# Side-chain substitutions in a nanobody against cyclic pyranopterin monophosphate synthase

The target, cyclic pyranopterin monophosphate synthase: MLSHIDENGMPGMVDVGGKNVTTRSATAVSSVILPAEVMEALSDGEIHTAKGPVIQTAIIAGTMGAKQTSSLIPLCHPIPINGIDFSVKFTEPDRLEIFCTVSARHVTGVEMEALTGASVAALTVYDMCKAVSKGIVIAETRLVEKHGGKSDYVAP

The starting nanobody (numbered sequentially, not by an antibody scheme): QVQLVESGGGMVQPGGSLRLSCAASGFTVGDDAMSWVRRAPGKGPEWVSTIKPGDGETSYADSVKGRFTISRDNAKNTLYLQMNSLKPEDTALYYCARWEHEPGGIRLLHWGQGTQVTVSS

Folding the sequences together gives this model.
């Protein structure tokens, strides 16, 4: 018997703990506090450094990080991801918000993939900007919303 | 449906040259910022080069300046990376990436499966 067949031998037709195969999505945010000297390098939504464009590089790294969640988080199993989207916003006076939205068709949610993606992107911002300032703070990473499971979640 | 298909990779000796292509479909390559990104064995992703929409302003990582040239051919809807004076440290899987700039943010819209470049004796 394959490990992906339910207890009745029917793939995708059995309620697995109240969960069916559905389109699942989750959005996580990582908030980064940027010192003034880093903010001075901001132009057109991008931070330019000697190592290259910070935001583009962070999004690429976060995308790969989300895909590798099961390799990093021991109890997470691989999920075939349908989409990974990043949105990056600068909020006055010194806050960078990195949103990672993941979608998949699966019996489990994609919260960990979204959280991992946002976290890796934030770490990449830190790494690329640390030569400019050591005062960078990754303030929080949290779940913003999830959909498609037994119940939806939207953070206050 | 949008697709980005990289090609032109292969094995080359140090000092050699390769030209990578990224054939785009489902959008016009000149309308968006396009980048080359690479991932060497055992390392994280590294930004290589970007060409802006419109005027085509280009930028390059310090590690490739003077050796690599990003360009596009809007008539063929294709992005290129001309790589000269290749070094073993240029060995990587090379991806093209499509970006969207909107008020308040930047988004990675699409990226390809990559084409392998191997620089060795």
């Amino acid at each position: 018997m394959l490990s992906h067949i339910d207890e009745n031998g029917m793939p995708g037709m059995v309620d697995v703990g109240g969960k069916n195969v559905t389109t699942r999505s989750a959005t996580a945010v990582s908030s980064v506090i940027l010192p003034a000297e880093v903010m001075e390098a901001l132009s057109d939504g991008e931070i330019h450094t000697a190592k290259g464009p910070v935001i583009q590089t962070a999004i690429i790294a976060g995308t790969m990080g989300a895909k590798q969640t099961s390799s990093l988080i021991p109890l997470c199993h691989p999920i075939p991801i349908n989409g990974i989207d990043f949105s990056v916003k600068f909020t006055e006076p010194d806050r960078l918000e990195i949103f990672c939205t993941v979608s998949a068709r699966h019996v489990t949610g994609v919260e960990m993939e979204a959280l991992t993606g946002a976290s890796v992107a934030a770490l990449t911002v830190y790494d690329m900007c640390k030569a400019v300032s050591k005062g960078i703070v990754i303030a929080e990473t949290r779940l913003v919303e999830k959909h498609g499971g037994k119940s939806d979640y939207v953070a206050p | 449906q949008v697709q980005l298909v990289e090609s032109g990779g292969g094995m080359v000796q140090p000092g050699g040259s390769l030209r990578l292509s990224c054939a785009a479909s489902g959008f016009t390559v000149g309308d968006d910022a396009m980048s080359w990104v690479r991932r060497a064995p055992g390392k994280g992703p590294e930004w290589v080069s970007t060409i802006k929409p419109g005027d085509g302003e280009t930028s390059y990582a310090d590690s490739v300046k003077g050796r690599f040239t990003i360009s596009r051919d809007n008539a063929k809807n294709t992005l290129y990376l001309q790589m000269n004076s290749l070094k073993p440290e240029d060995t990587a899987l090379y991806y093209c990436a499509r970006w969207e700039h909107e008020p308040g943010g930047i988004r990675l819209l699409h990226w390809g499966q990559g084409t392998q470049v191997t620089v060795s004796s």

All structures and outcomes described here were computed predictions, and none was measured in an experiment.

## I106N

The I106N mutant, altered in CDR3, performed about as well in silico as the starting design, which was retained. Binder Ile106 had rested against target Ile55 and Gln56. Asparagine kept the Gln56 contact, gave up Ile55 and formed a hydrogen bond to target Glu46, so the polar gain may have offset the nonpolar loss.

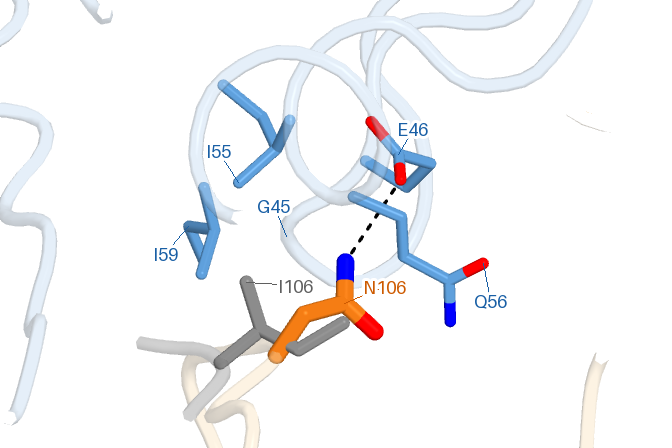
I106N, with the old side chain in gray, the new one in orange, and target Gly45, Glu46, Ile55, Gln56 and Ile59 in blue. In every panel, a dashed line is a polar contact in that particular model; the description keeps to bonds found in a majority of the models.

## R107F

With R107F, also in CDR3, the nanobody underperformed the starting design in silico. Binder Arg107 had formed a salt bridge with target Asp85, which phenylalanine cannot do. The mutant could not be placed reliably on the target, leaving it unclear whether the missing charge or the rigid ring was responsible.

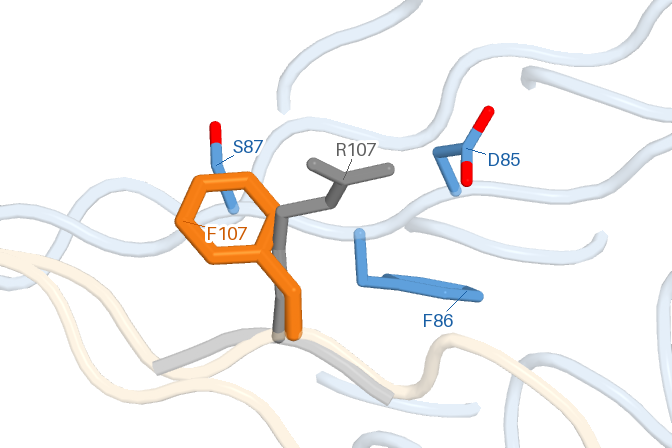
R107F beside target Asp85, Phe86 and Ser87.

## W99H

The CDR3 substitution W99H underperformed the starting design by a wide margin in silico. Binder Trp99 had lain across Gln56, Ile59 and Ile60 on a target helix. No dependable binding mode emerged with histidine, whose smaller, more polar ring was probably a poor cover for this largely hydrophobic patch.

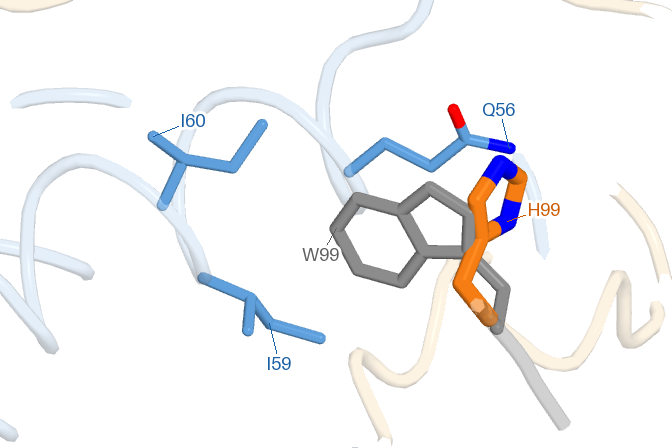
W99H, laid onto the earlier design's pose, with target Gln56, Ile59 and Ile60.

## D55G

D55G, in CDR2, made little difference in silico and was not carried forward. Neither aspartate nor glycine at this binder position kept a steady contact with the target, which plausibly explains why the charged side chain was dispensable.

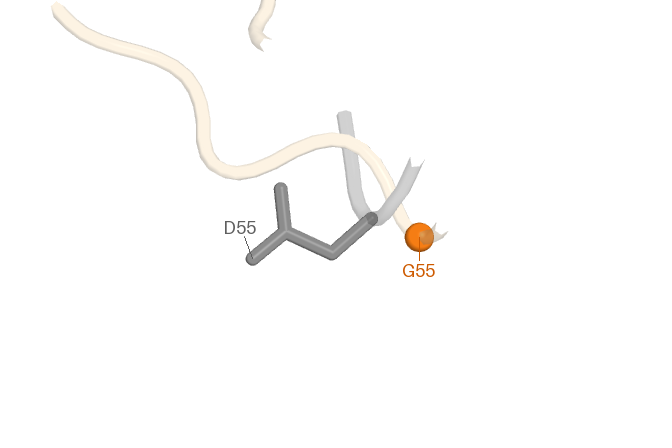
D55G, with no target residue near enough to be drawn.

## S35F

In silico, the CDR1 mutant S35F severely underperformed the starting design. Binder Ser35 had been hydrogen-bonded to target Gln56, whereas the mutant had no well-defined placement. Phenylalanine removed the hydroxyl and added a large ring, most likely where there was little room for one.

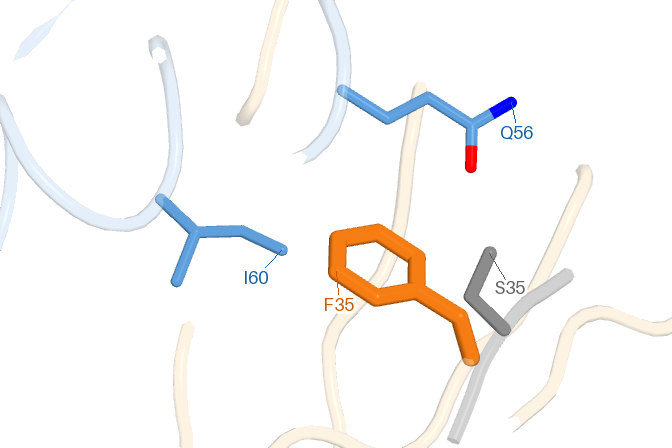
S35F near target Gln56 and Ile60.

## R107L

R107L roughly matched the starting design in silico and did not replace it. The salt bridge to target Asp85 gave way to glancing contacts with Ile55, Ile59, Phe86, Ser87 and Val88. The nanobody also moved: its Leu109 and Trp111 gained contacts with target Ile59 and Ile60, respectively, while its Ile106 left Ile55 and its Leu108 left Ile59. The salt bridge therefore seemed replaceable, perhaps because the rearranged hydrophobic contacts compensated.

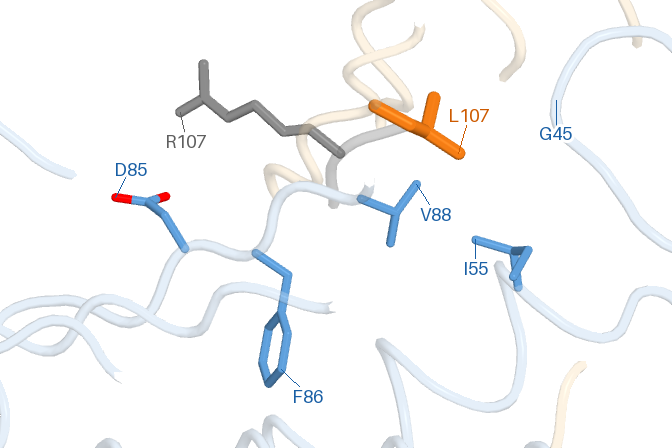
R107L among target Gly45, Ile55, Asp85, Phe86 and Val88.

## W99Q + R107Y

Combining W99Q + R107Y gave a mutant that greatly underperformed the starting design in silico. It lacked both the indole that had covered target Gln56, Ile59 and Ile60 and the charge that had paired with Asp85, and its position on the target was uncertain. The W99H result made loss of tryptophan a likely contributor, although the two effects could not be separated here.

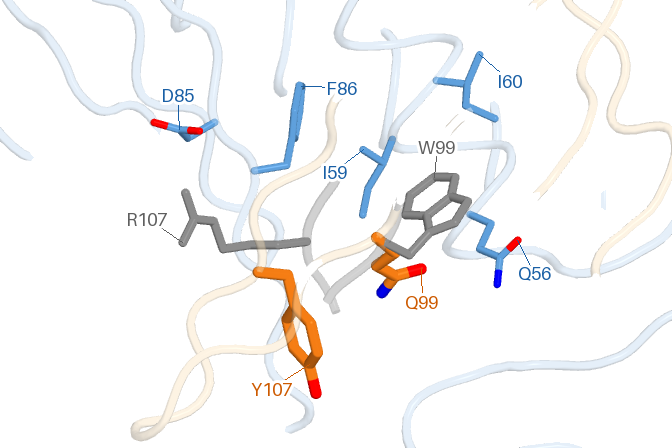
W99Q + R107Y, superimposed on the earlier design's pose, with target Gln56, Ile59, Ile60, Asp85 and Phe86.

## I106V

The conservative substitution I106V left performance in silico essentially unchanged, and the starting design remained the best so far. Valine, one carbon smaller than isoleucine, still met target Ile55 but no longer reached Gln56. Together with I106N, this suggested that either contact could be spared.

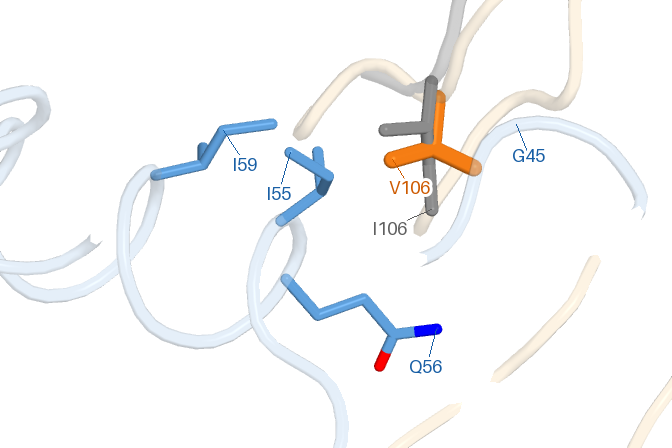
I106V with target Gly45, Ile55, Gln56 and Ile59.

## E102R + I106Y

The CDR3 double mutant E102R + I106Y outperformed the starting design in silico and became the best design so far. Binder Tyr106 kept the contact with target Gln56 and exchanged Ile55 for Gly45 and Glu46. Binder residue 102 had no persistent partner as either glutamate or arginine. The longer reach of tyrosine may have helped, as may the charge reversal in a loop facing acidic target residues, but neither substitution was tested alone.

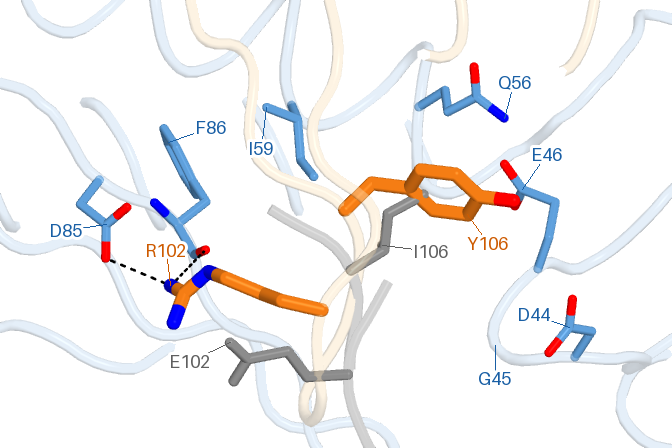
E102R + I106Y with target Asp44, Gly45, Glu46, Gln56, Ile59, Asp85 and Phe86.

## R107E

Added to E102R + I106Y, the R107E substitution underperformed that design in silico. Binder Arg107 had leaned against target Asp85 and formed a salt bridge with it. Glutamate instead placed a negative charge close to that carboxylate, making repulsion the likely cause.

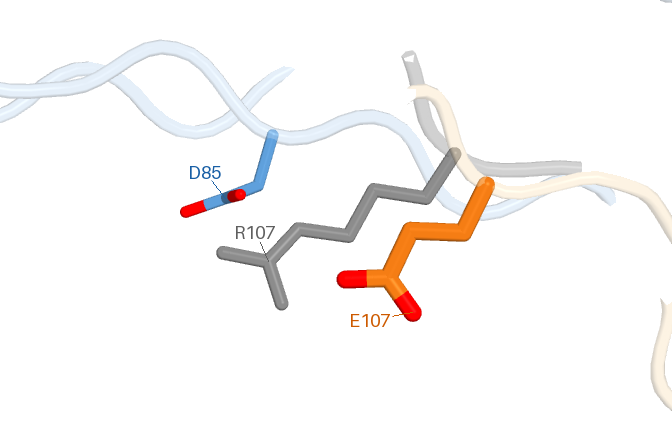
R107E next to target Asp85.

## S35R

S35R heavily underperformed the best design so far in silico. In that design binder Ser35 only grazed target Gln56, yet replacing it with arginine left no trustworthy model of the complex. Arginine and phenylalanine differ in chemistry but are both large, so their similar results pointed to a limit on size.

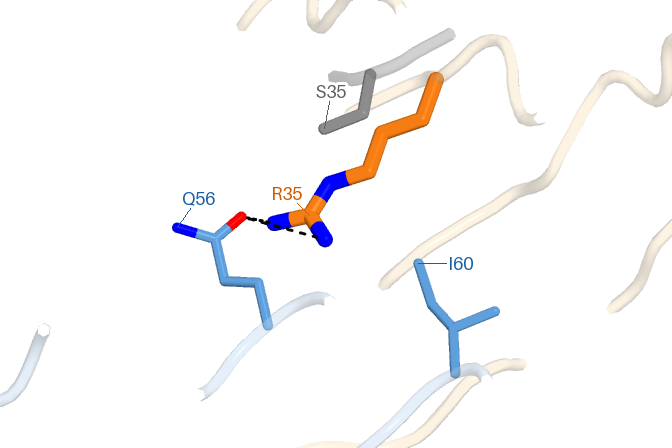
S35R near target Gln56 and Ile60.

## H101L + G104F

The mutant carrying H101L + G104F in CDR3 underperformed the best design so far in silico. Binder His101 had sat against target Asp44 and hydrogen-bonded to its backbone, while binder Gly104 had brushed Val88. Leucine cannot form that bond, and phenylalanine may have crowded or stiffened the loop. The mutant's geometry was too uncertain to distinguish these explanations.

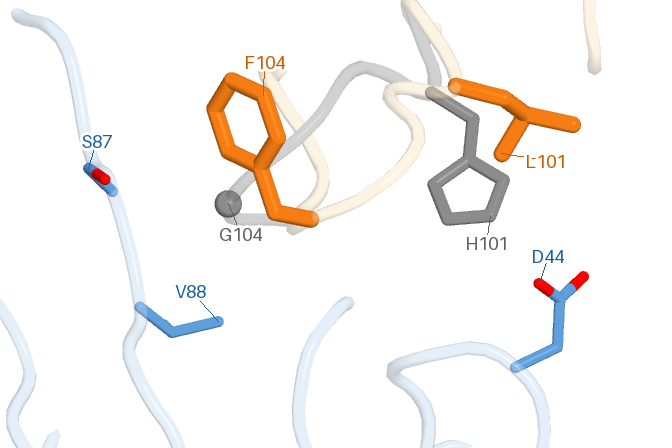
H101L + G104F, laid onto the earlier design's pose, with target Asp44, Ser87 and Val88.

## G105I + L108Y

Against the best design so far, the CDR3 pair G105I + L108Y underperformed in silico. Binder Gly105 had made light contact with target Val88, and binder Leu108 had nestled against Ile59 and Thr63. No reliable arrangement was found for the mutant. Both substitutions added bulk, and either could have disturbed the fit of the loop.

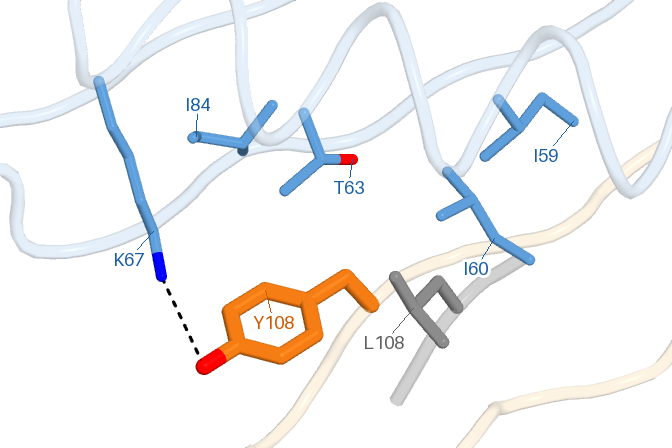
L108Y with target Ile59, Ile60, Thr63, Lys67 and Ile84.

## Y106E

Y106E underperformed in silico, leaving E102R + I106Y as the best design so far. Binder Tyr106 had contacted target Gly45, Glu46 and Gln56, whereas glutamate found no lasting partner. The nanobody shifted, and its His101 lost both the hydrogen bond and the packing with target Asp44. Since asparagine and valine had been tolerated earlier, a negative charge near target Asp44 and Glu46 was a plausible cause, possibly compounded by loss of the ring.

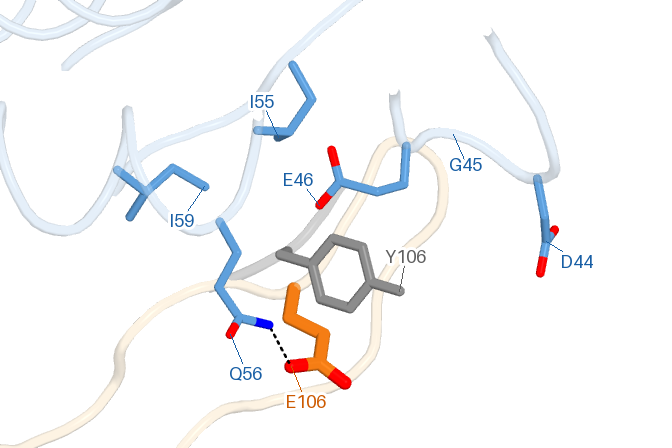
Y106E with target Asp44, Gly45, Glu46, Ile55, Gln56 and Ile59.

## H101N + Y106I

H101N + Y106I came out about level in silico with the best design so far and was not adopted. Binder Asn101 lost the hold of histidine on target Asp44, and Ile106 met target Ser87 instead of Gly45, Glu46 and Gln56. In the shifted complex, binder Arg107 parted from target Asp85, while binder Leu108 reached Asp85 and Leu109 reached Ile60. CDR3 thus appeared to have alternative arrangements of similar merit.

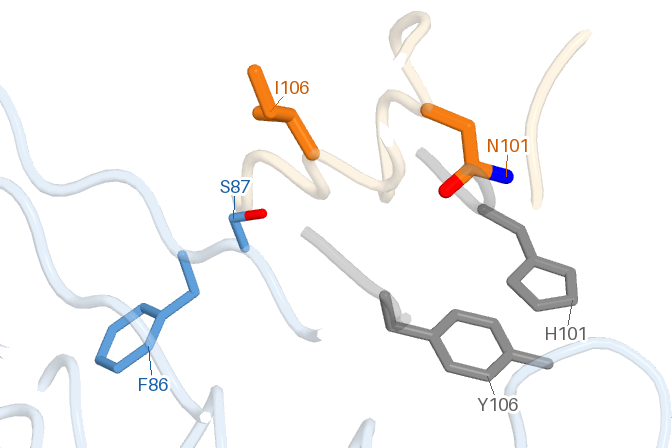
H101N + Y106I, with the old binder laid onto the new pose, beside target Phe86 and Ser87.

## R107I

Introduced into E102R + I106Y, R107I outperformed that design in silico and was carried forward. Binder residue 107 exchanged its salt bridge with target Asp85 for a hydrogen bond between its own backbone and that of target Phe86, in a strand. As the nanobody repositioned, its Tyr106 left target Gln56 and gained Asp85 and Phe86, its Trp47 gained Ile60, and its His101 released Asp44.

Any of the residues tried at 107 could in principle make a backbone hydrogen bond. Isoleucine, however, is β-branched and favors the extended conformation suited to pairing with a strand. That might explain why it helped where leucine and phenylalanine had not, although those were tested without E102R + I106Y.

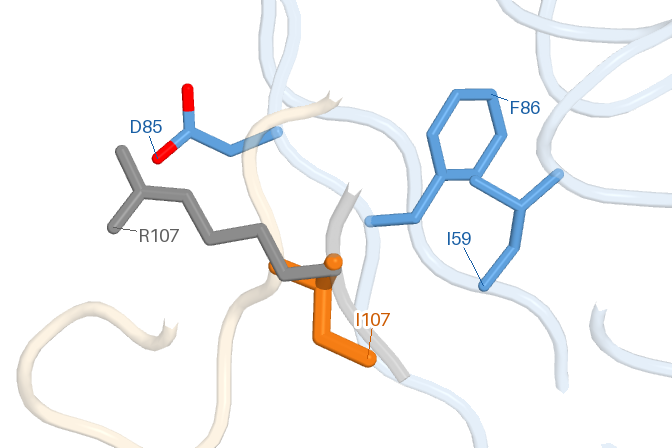
R107I with target Ile59, Asp85 and Phe86.

## L108R

The L108R mutant outperformed its parent, E102R + I106Y + R107I, by a wide margin in silico and became the best design so far. In the parent, binder Leu108 no longer faced the target helix but lay along strand residues Gly83, Ile84 and Asp85. Arginine kept the contacts with Gly83 and Asp85 and added a salt bridge to the latter. Its aliphatic stem and charged tip probably suited this surface by preserving packing while restoring the charge pairing once supplied by Arg107.

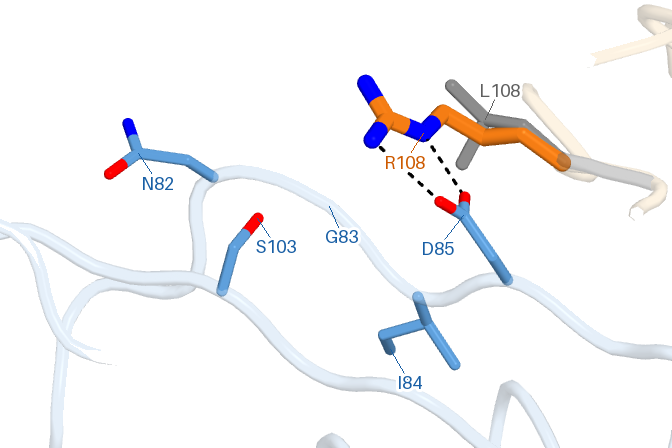
L108R with target Asn82, Gly83, Ile84, Asp85 and Ser103.

## G105T

G105T performed on a par in silico with the best design so far and was not kept. Binder Gly105 had only skimmed target Phe86 and Ser87. Threonine formed a hydrogen bond to Ser87, and binder Tyr106 gained one to target Thr101. The contacts alone did not explain why these additions brought no advantage.

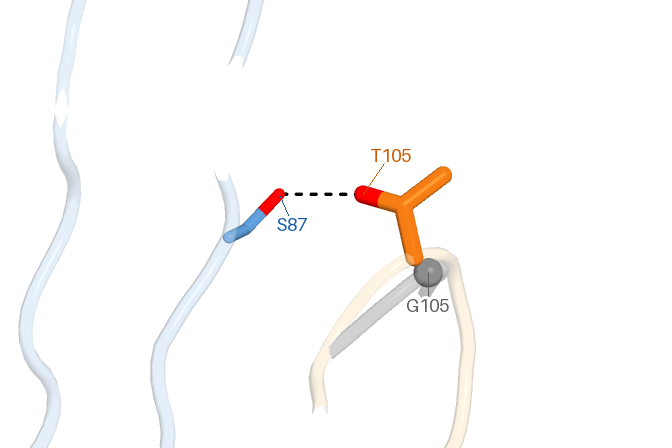
G105T beside target Ser87.

## E102R + I106Y + R107I + L108R

The best design overall carried E102R + I106Y + R107I + L108R. It far outperformed the starting design in silico, and its interface was predicted with confidence.

Its sequence: QVQLVESGGGMVQPGGSLRLSCAASGFTVGDDAMSWVRRAPGKGPEWVSTIKPGDGETSYADSVKGRFTISRDNAKNTLYLQMNSLKPEDTALYYCARWEHRPGGYIRLHWGQGTQVTVSS

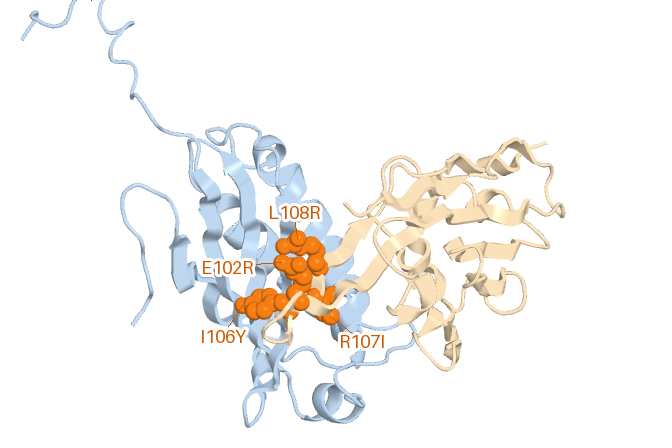
The whole final complex, with the target in pale blue, the binder in pale orange and the side chains that differ from the start as orange spheres.

## What the predictions favored

On the target's helical surface, the predictions favored broad hydrophobic cover. Binder Trp99 spanned target Gln56, Ile59 and Ile60, and both mutants lacking it fared much worse. Binder Val37, Pro45, Trp47, Leu109 and Trp111 also gathered around target Ile60, while binder Arg39, Pro45 and Trp111 met Met64. Binder Trp47 and Thr50 supplied hydrogen bonds to target Gln56. These supporting positions were never varied, so their preferences remained untested.

Along the target strand, the favored CDR3 combined packing, backbone pairing and positive charge. Binder Tyr106 lay against target Asp85, Phe86, Ser87 and Phe99, and the β-branched Ile107 paired with the backbone of Phe86. Binder Arg108 and Arg102 both formed salt bridges with target Asp85, although only the benefit of Arg108 was isolated.

The predictions disfavored bulky residues in place of binder Ser35, smaller polar replacements for Trp99, acidic residues at 106 or 107, and phenylalanine at 107. They favored a binder with a small residue at 35, tryptophan over the helix, isoleucine alongside the strand and arginine within reach of target Asp85.